A binder at this site has to grip a surface built largely from short or polar side chains and the backbone of strands and loops, with only scattered hydrophobic groups to bury. Polar groups that lose their water need new partners, so packing and hydrogen bonding have to be satisfied together. The target is an IPT/TIG domain-containing protein from Nocardia, and the binder is a nanobody (VHH).

Target sequence: MAPVLTSLSPASGPATTFSSVVITGSGFSNVGPLSVFFGTKATTFTIDSDTQITAISPTGTGTVQVTVKAELDGTSNGLPFTYV

Starting nanobody: QVQLQESGGGLVQPGGSLRLSCAASGFTFSDYAVYWVRQAPEKGLEWVSTIDSKGGKPYYKDSVKGRFTVSRDNAKNTLYLQMNSLKPEDAAQYYCARNRPYYDGGYYRGQGTQVTVSS

This is the structural model for those sequences.
Amino acid sequence: MAPVLTSLSPASGPATTFSSVVITGSGFSNVGPLSVFFGTKATTFTIDSDTQITAISPTGTGTVQVTVKAELDGTSNGLPFTYV
Amino acid sequence: QVQLQESGGGLVQPGGSLRLSCAASGFTFSDYAVYWVRQAPEKGLEWVSTIDSKGGKPYYKDSVKGRFTVSRDNAKNTLYLQMNSLKPEDAAQYYCARNRPYYDGGYYRGQGTQVTVSS
Repeated sequence: MAPVLTSLSPASGPATTFSSVVITGSGFSNVGPLSVFFGTKATTFTIDSDTQITAISPTGTGTVQVTVKAELDGTSNGLPFTYV
Repeated sequence: QVQLQESGGGLVQPGGSLRLSCAASGFTFSDYAVYWVRQAPEKGLEWVSTIDSKGGKPYYKDSVKGRFTVSRDNAKNTLYLQMNSLKPEDAAQYYCARNRPYYDGGYYRGQGTQVTVSS
């Protein structure tokens, strides 16, 4: 079953540096390997619990959709993240 | 380089037991959640179990709960899967896996180890 995302904290960050984003949701620890995307870019993350991931926002521009893909189960809904 | 090598597979009768091992190298093993996944002939990959990096909390596919136990020894960079009460449906190539948080995503896995359950 694909993960579900409920919120990002923060939902915005610097375009030219890396920053930490906490992703809240469900289904992070009872699925196969995960990938975290900001738009099309995969990034580094830690699975904190079944309901929380901490990820590093990559550099970028504009507003992108953050998604979590369970490689064996499918991709979550998107949440917007805005580069400033 | 990330390397994962599974071992311990074999042929057992239904109800039998096997213990799989996965030797990890090329990364800080204790920093990552690690997974067991499996693939039966002509089937897709199926998640079996996860053990997370922090408290070592295990997670299991419902059909293996109570029969399989995942564990890790961070000092030996090794992931284990104790499989008890094996059923024909458990026959598969078993892989250990780790997330790949770069490029276009995906994951690392080894070459796998074969588990065969004969009636």

All structures here are predictions, and effects on binding are computed from their interfaces rather than measured. Residues are numbered sequentially along each chain, without an antibody numbering scheme, and substitutions always refer to the binder.

The first variant combines p.Tyr59Thr in CDR2 with p.Asn99Leu in CDR3. Tyr59 rests against target Ser29, and Asn99 against target Phe45. The result is a large predicted loss relative to the start. No reliable binding pose emerges, and the cost of shortening the tyrosine cannot be separated from that of removing the polar amide.

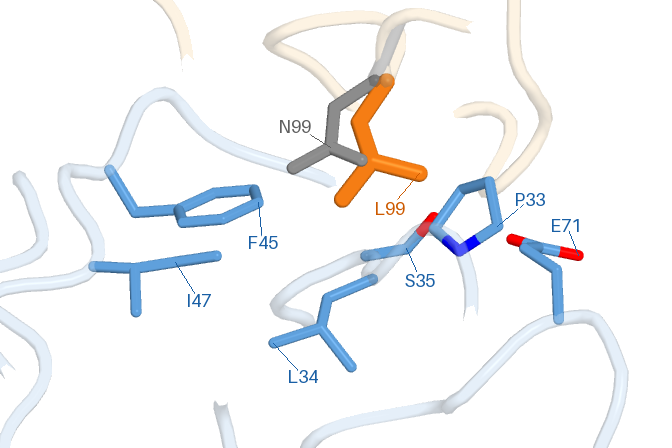
Binder p.Asn99Leu is overlaid on the earlier pose, with the old side chain in gray, the new one in orange and target residues, including Leu34, Ser35 and Phe45, in blue. Here and below, any dashes link polar atoms that lie close in one sampled model; the text follows the consensus of the predictions, so the two can differ.

In CDR1, p.Tyr35Phe removes the hydroxyl from a ring that lies against target Gly32 and Pro33. Predicted affinity decreases sharply, and the nanobody cannot be placed with confidence. Since the ring is retained, the hydroxyl probably matters, perhaps as a partner for nearby target backbone.

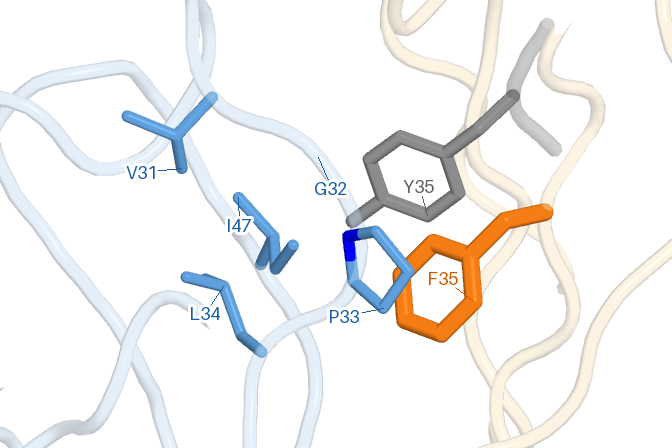
Binder p.Tyr35Phe is shown with target Gly32, Pro33 and Leu34.

Another variant takes that ring off target Gly32 and Pro33 with p.Tyr35Ser and adds p.Tyr103Lys in CDR3, where the tyrosine grazes target Ala42. This is expected to reduce affinity greatly. The pose is uncertain; serine may be too short to put its hydroxyl where tyrosine does, though the lysine could also contribute.

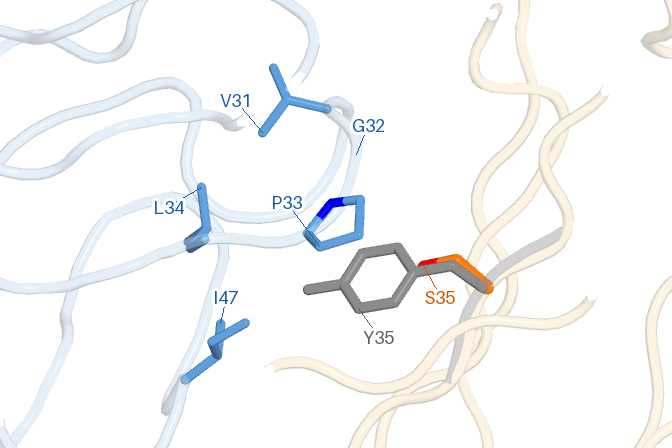
Binder p.Tyr35Ser is overlaid on the earlier pose near target Gly32 and Pro33.

The pair p.Thr50Tyr and p.Tyr103Leu alters two light contacts, those of CDR2 Thr50 with target Ser29 and Val31 and of Tyr103 with target Ala42. Predicted affinity decreases. With no dependable pose, crowding by the larger residue at 50 is only a possible explanation.

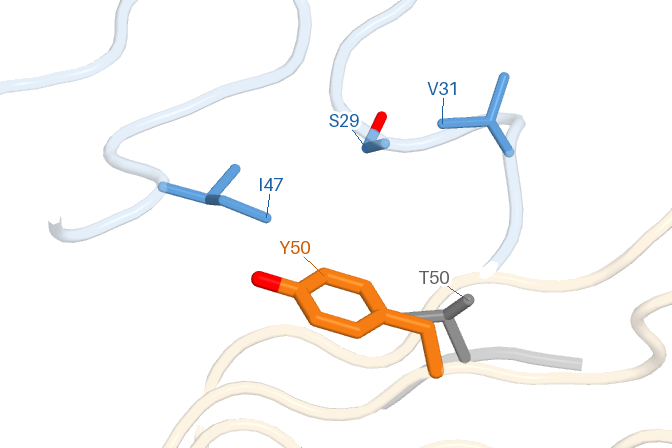
Binder p.Thr50Tyr is shown with target Ser29, Val31 and Ile47.

Within CDR3, p.Asn99Phe and p.Pro101Gln replace two residues that meet target Phe45, with the proline also touching target Thr44. A large predicted loss follows, and the model finds no convincing arrangement. Hydrophobic bulk may suit position 99 poorly, or the loop may need proline's rigidity.

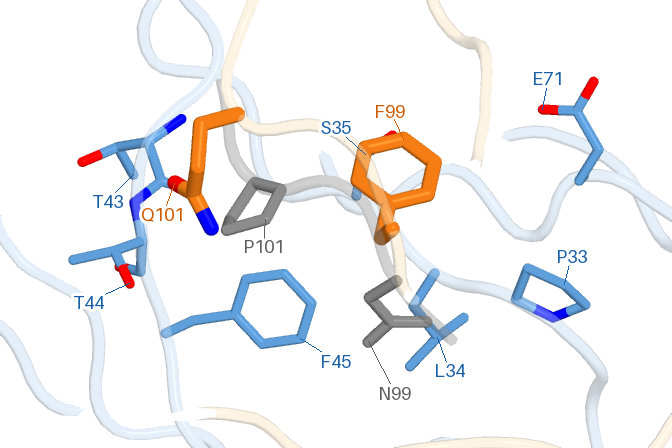
Binder p.Asn99Phe and p.Pro101Gln are shown with target Ser35, Thr44 and Phe45.

Next, p.Tyr35Ile accompanies p.Gly106Lys. Tyr35 covers target Gly32 and Pro33, while the backbone of CDR3 Gly106 hydrogen-bonds to target Ser35 and Glu71. Predicted affinity decreases steeply, leaving the pose unresolved. Isoleucine offers neither a flat ring nor a hydroxyl, and lysine may disturb the close approach that glycine allows.

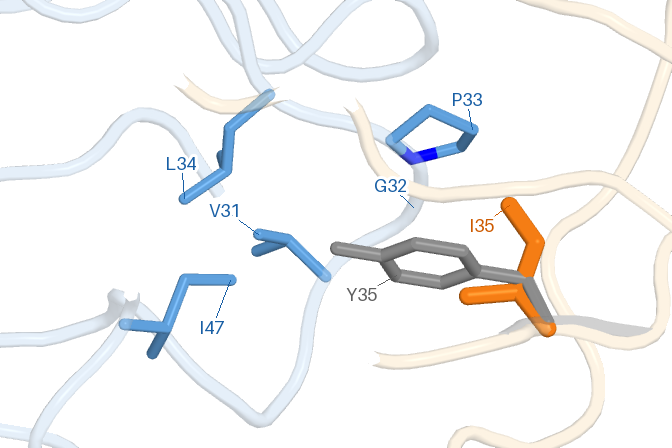
Binder p.Tyr35Ile is overlaid on the earlier pose beside target Gly32, Pro33 and Leu34.

The substitutions p.Ala97Trp and p.Gly106Arg enlarge two small CDR3 residues: an alanine that brushes target Pro33 and the glycine bonded to target Ser35 and Glu71. The outcome is a predicted loss. No trustworthy pose is available, but either site may lack room for so much side chain.

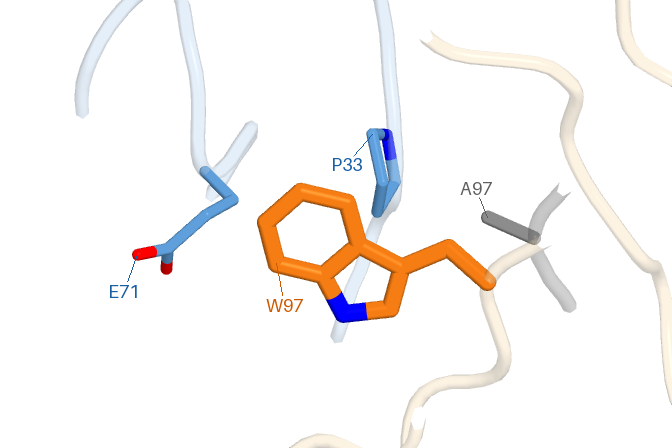
Binder p.Ala97Trp is shown with target Pro33 and Glu71.

With p.Tyr35Ala and p.Thr50Glu, the ring over target Gly32 and Pro33 gives way to a methyl, and the threonine skimming target Ser29 and Val31 becomes an acid. The pair is expected to reduce affinity strongly. The complex is poorly defined, and lost packing and a buried charge are both plausible causes.

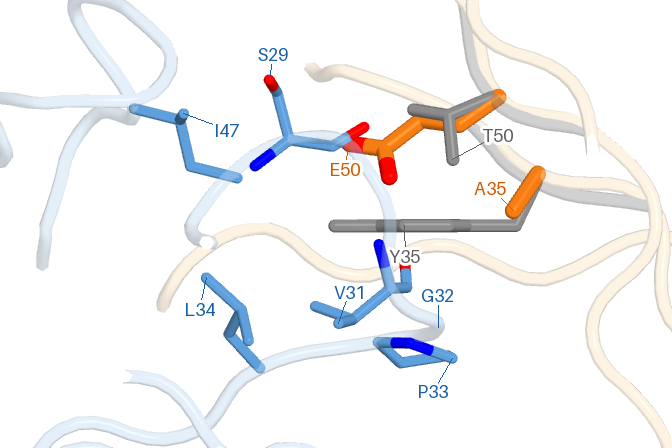
Binder p.Tyr35Ala and p.Thr50Glu are overlaid on the earlier pose near target Ser29, Val31, Gly32 and Pro33.

On its own, p.Gly106Ser adds a small side chain where the binder backbone bonds to target Ser35 and Glu71. Predicted affinity decreases, so the start remains the best design so far. The pose is again uncertain, but a penalty even for serine suggests that this position needs glycine's size or backbone freedom.

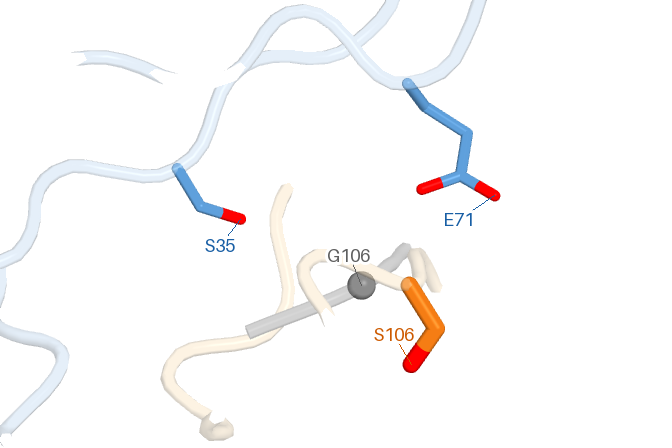
Binder p.Gly106Ser is shown with target Ser35 and Glu71.

The next variant joins p.Gly55Asn, at a CDR2 position with no steady target contact, to p.Tyr107Phe, at a CDR3 ring lying against target Pro33 and Glu71. It brings a large predicted gain and becomes the best design so far. Phe107 keeps both contacts, so its hydroxyl appears dispensable, while Asn55 lightly touches target Ile47 and Asp48.

The pose also shifts. Binder Tyr35 and Asp52 gain hydrogen bonds to the backbone of target Leu34 and Ile47, respectively, and framework Trp47 reaches target Ser29. Binder Pro101 leaves target Thr44 and Phe45, and binder Gly106 loses its bond to target Ser35. Better pairing with target backbone may explain the gain, but neither substitution can be credited alone.

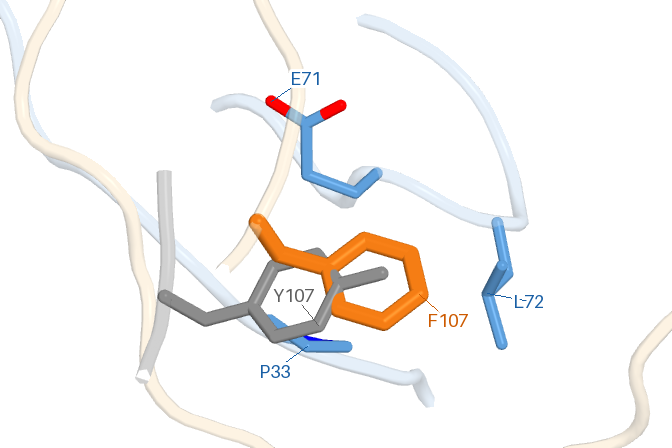
Binder p.Tyr107Phe is shown with target Pro33, Glu71 and Leu72.

On this background come p.Tyr103Leu and p.Gly105Glu. Tyr103 now leans on target Phe37 and bonds through its backbone to target Lys69, while Gly105 skims target Lys69 and Glu71. Predicted affinity increases, and both substitutions are carried forward. Leu103 has no steady contact, and Glu105 stays peripheral. Elsewhere, binder Tyr59 gains a bond to the backbone of target Asp48 and contact with target Ser49, and binder Pro101 meets target Phe37, so the benefit seems indirect.

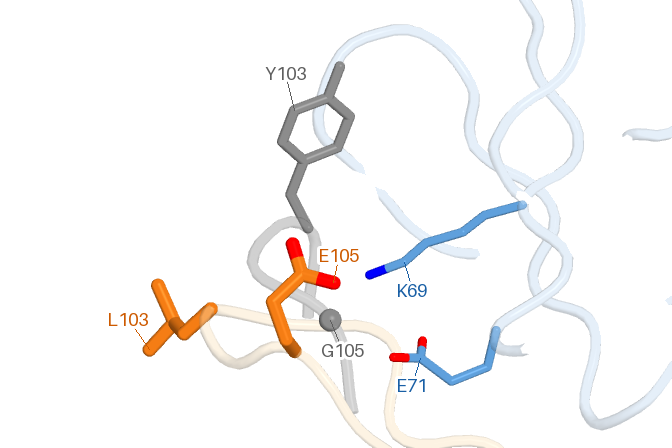
Binder p.Tyr103Leu and p.Gly105Glu are shown near target Lys69 and Glu71, with the old binder overlaid on the new pose.

The substitutions p.Pro101Phe and p.Tyr102Leu change CDR3 neighbours that both sit against target Phe37 and Ala42, with Tyr102 also bonding to the Ala42 backbone. They produce a large predicted loss. Phe101 contacts target Ser35, Ala42 and Phe45, and the Leu102 backbone bonds to target Lys69. These and other new contacts apparently fail to replace the packing on Phe37 and the bond to Ala42.

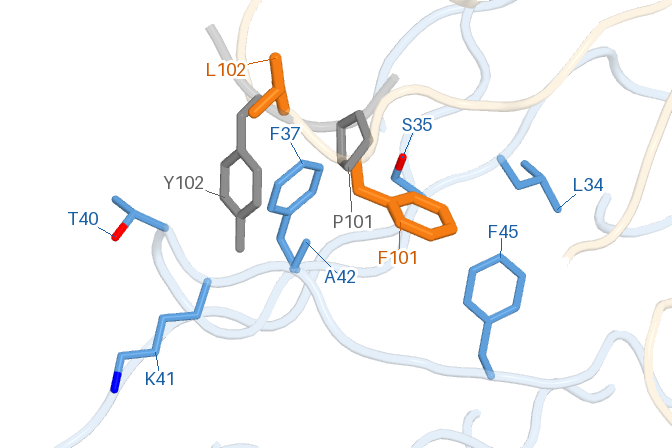
Binder p.Pro101Phe and p.Tyr102Leu are shown with target Ser35, Phe37, Ala42 and Phe45.

The single substitution p.Ala97Val enlarges a residue that only just reaches target Pro33. It is expected to reduce affinity. Valine makes fuller contact with Pro33, but binder Tyr59 loses its bond to the backbone of target Asp48. Extra bulk here may nudge the nanobody out of alignment elsewhere.

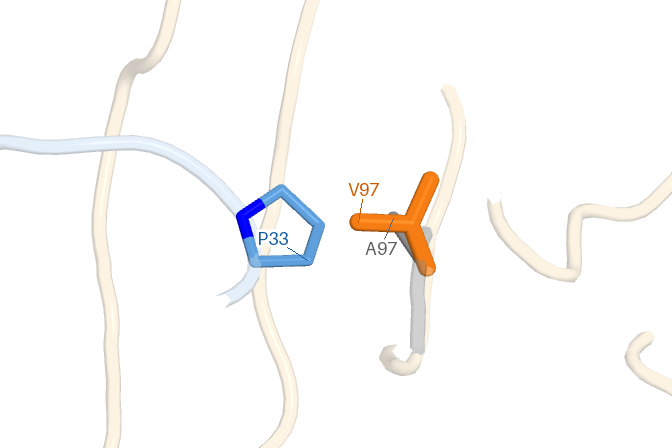
Binder p.Ala97Val is shown with target Pro33.

In CDR2, p.Ser53Gly removes a side chain at the fringe of target Phe45 and Thr46. Predicted affinity increases, making this the best design so far. Gly53 has no steady target contact, so the contacts do not explain the gain; an easier loop conformation is one possibility.

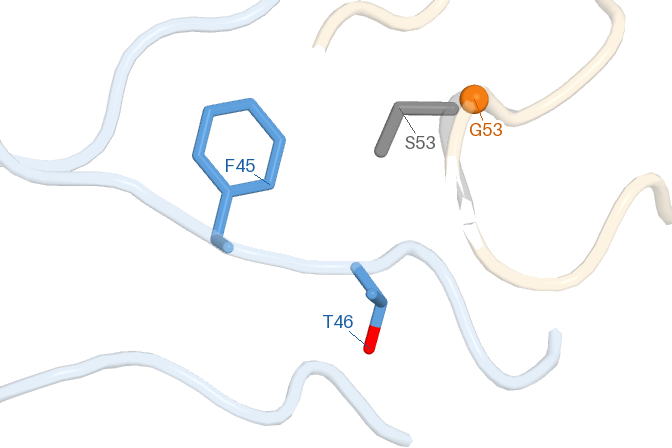
Binder p.Ser53Gly is shown with target Phe45 and Thr46.

Another variant pairs p.Tyr59Gln with p.Gly106Asn. Tyr59 lies against target Ser29, Ile47 and Ser49 and bonds to the backbone of target Ile47, Asp48 and Ser49, while the Gly106 backbone bonds to target Glu71. The predicted loss is large, and no reliable pose remains. Glutamine probably cannot reproduce the tyrosine's packing, although losing the glycine may also be costly.

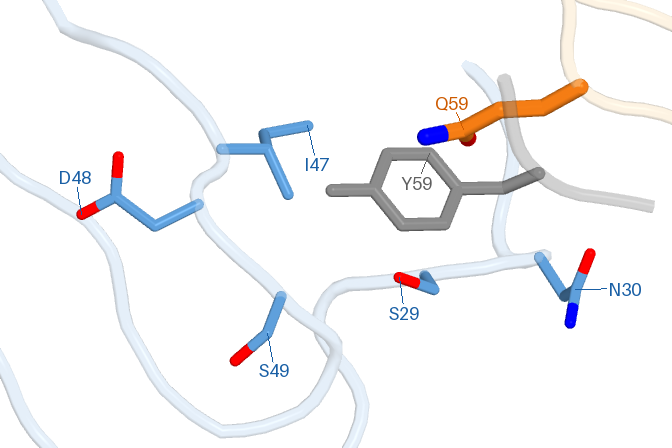
Binder p.Tyr59Gln is shown with target Ser29, Ile47, Asp48 and Ser49.

Two glutamates enter with p.Asp52Glu and p.Pro101Glu. Asp52 touches target Thr46 and bonds to the target Ile47 backbone, and Pro101 rests on target Phe37 and Ala42. Predicted affinity decreases. Glu52 keeps the bond, but Glu101 loses Phe37, which binder Leu103 now contacts, and binder Tyr59 loses its bonds to target Asp48 and Ser49. The thinner Tyr59 network may outweigh the contacts gained.

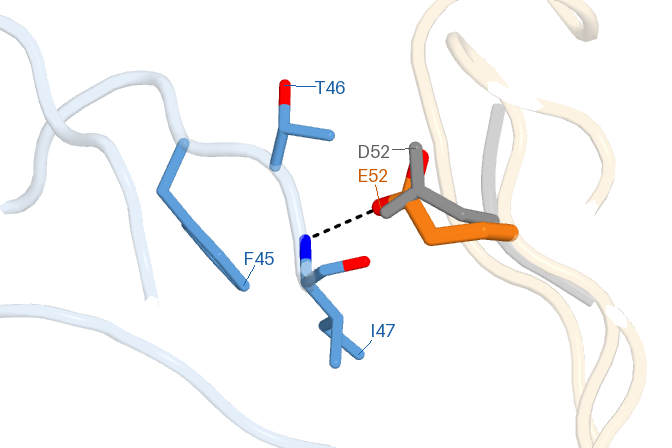
Binder p.Asp52Glu is shown with target Phe45, Thr46 and Ile47.

The substitution p.Glu105Arg reverses the charge of a residue in glancing contact with target Glu71. Predicted affinity is essentially unchanged, and Glu105 is retained. Arginine touches Glu71 just as lightly, suggesting that the sign of the charge matters little here.

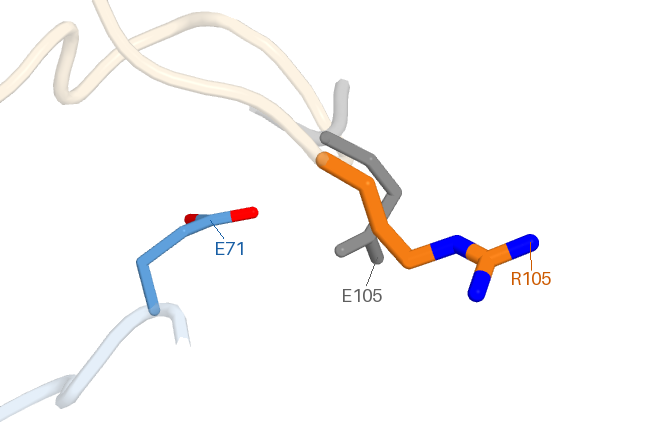
Binder p.Glu105Arg is shown with target Glu71.

The pair p.Tyr35Met and p.Asp52Tyr replaces two partners of the target backbone. Tyr35 bonds to target Leu34 while covering Gly32 and Pro33, and Asp52 bonds to target Ile47 while touching Thr46. This is expected to reduce affinity greatly. The pose cannot be settled, but methionine lacks the hydroxyl and tyrosine may be too large for position 52.

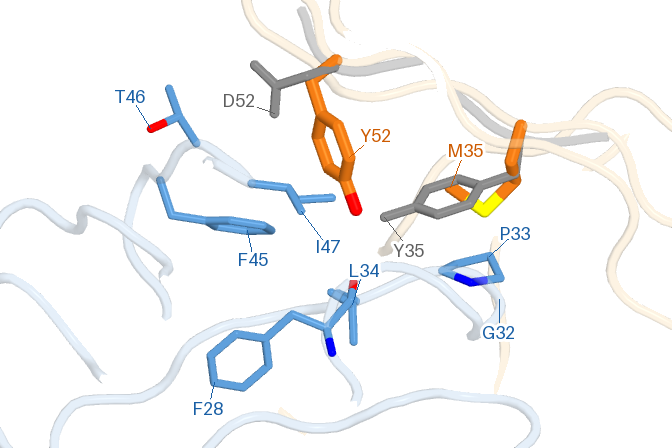
Binder p.Asp52Tyr and p.Tyr35Met are overlaid on the earlier pose near target Pro33, Leu34, Thr46 and Ile47.

The best design overall carries p.Ser53Gly, p.Gly55Asn, p.Tyr103Leu, p.Gly105Glu and p.Tyr107Phe. It shows a large predicted gain over the start, and its interface is modelled with confidence.

Final nanobody: QVQLQESGGGLVQPGGSLRLSCAASGFTFSDYAVYWVRQAPEKGLEWVSTIDGKNGKPYYKDSVKGRFTVSRDNAKNTLYLQMNSLKPEDAAQYYCARNRPYLDEGFYRGQGTQVTVSS

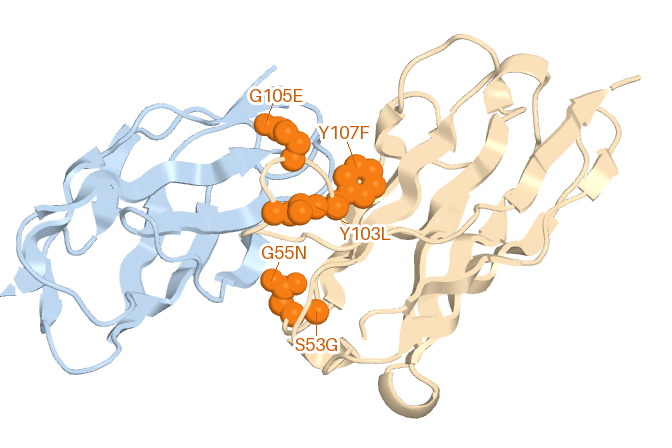
The final complex has the target in pale blue and the binder in pale orange, with side chains that differ from the start as orange spheres.

The predictions favor a binder that lays aromatic rings on this surface while hydrogen-bonding to its backbone. Binder Tyr35 does so at target Gly32 to Leu34, Trp47 at target Ser29 to Gly32, and Tyr59 at target Ile47 to Ser49. Polar residues extend the pattern: binder Asp52, Asn55 and Lys57 pair with target backbone at Ile47 and Asp48, and binder Asn99 bonds to target Leu34 and Ser35. Further packing comes from binder Pro101 and Tyr102 on target Phe37 and Ala42, binder Phe107 on target Pro33 and Glu71, and binder Leu45 on target Leu72.

The models also prefer glycine at binder positions 53 and 106 and alanine at 97, and accept either charge at 105. They disfavor replacing Tyr35, even with phenylalanine, and adding bulk at 97 or 106. Substitutions at binder positions 50, 52, 59, 99, 101 and 102 also accompany predicted losses, though that evidence comes only from paired changes.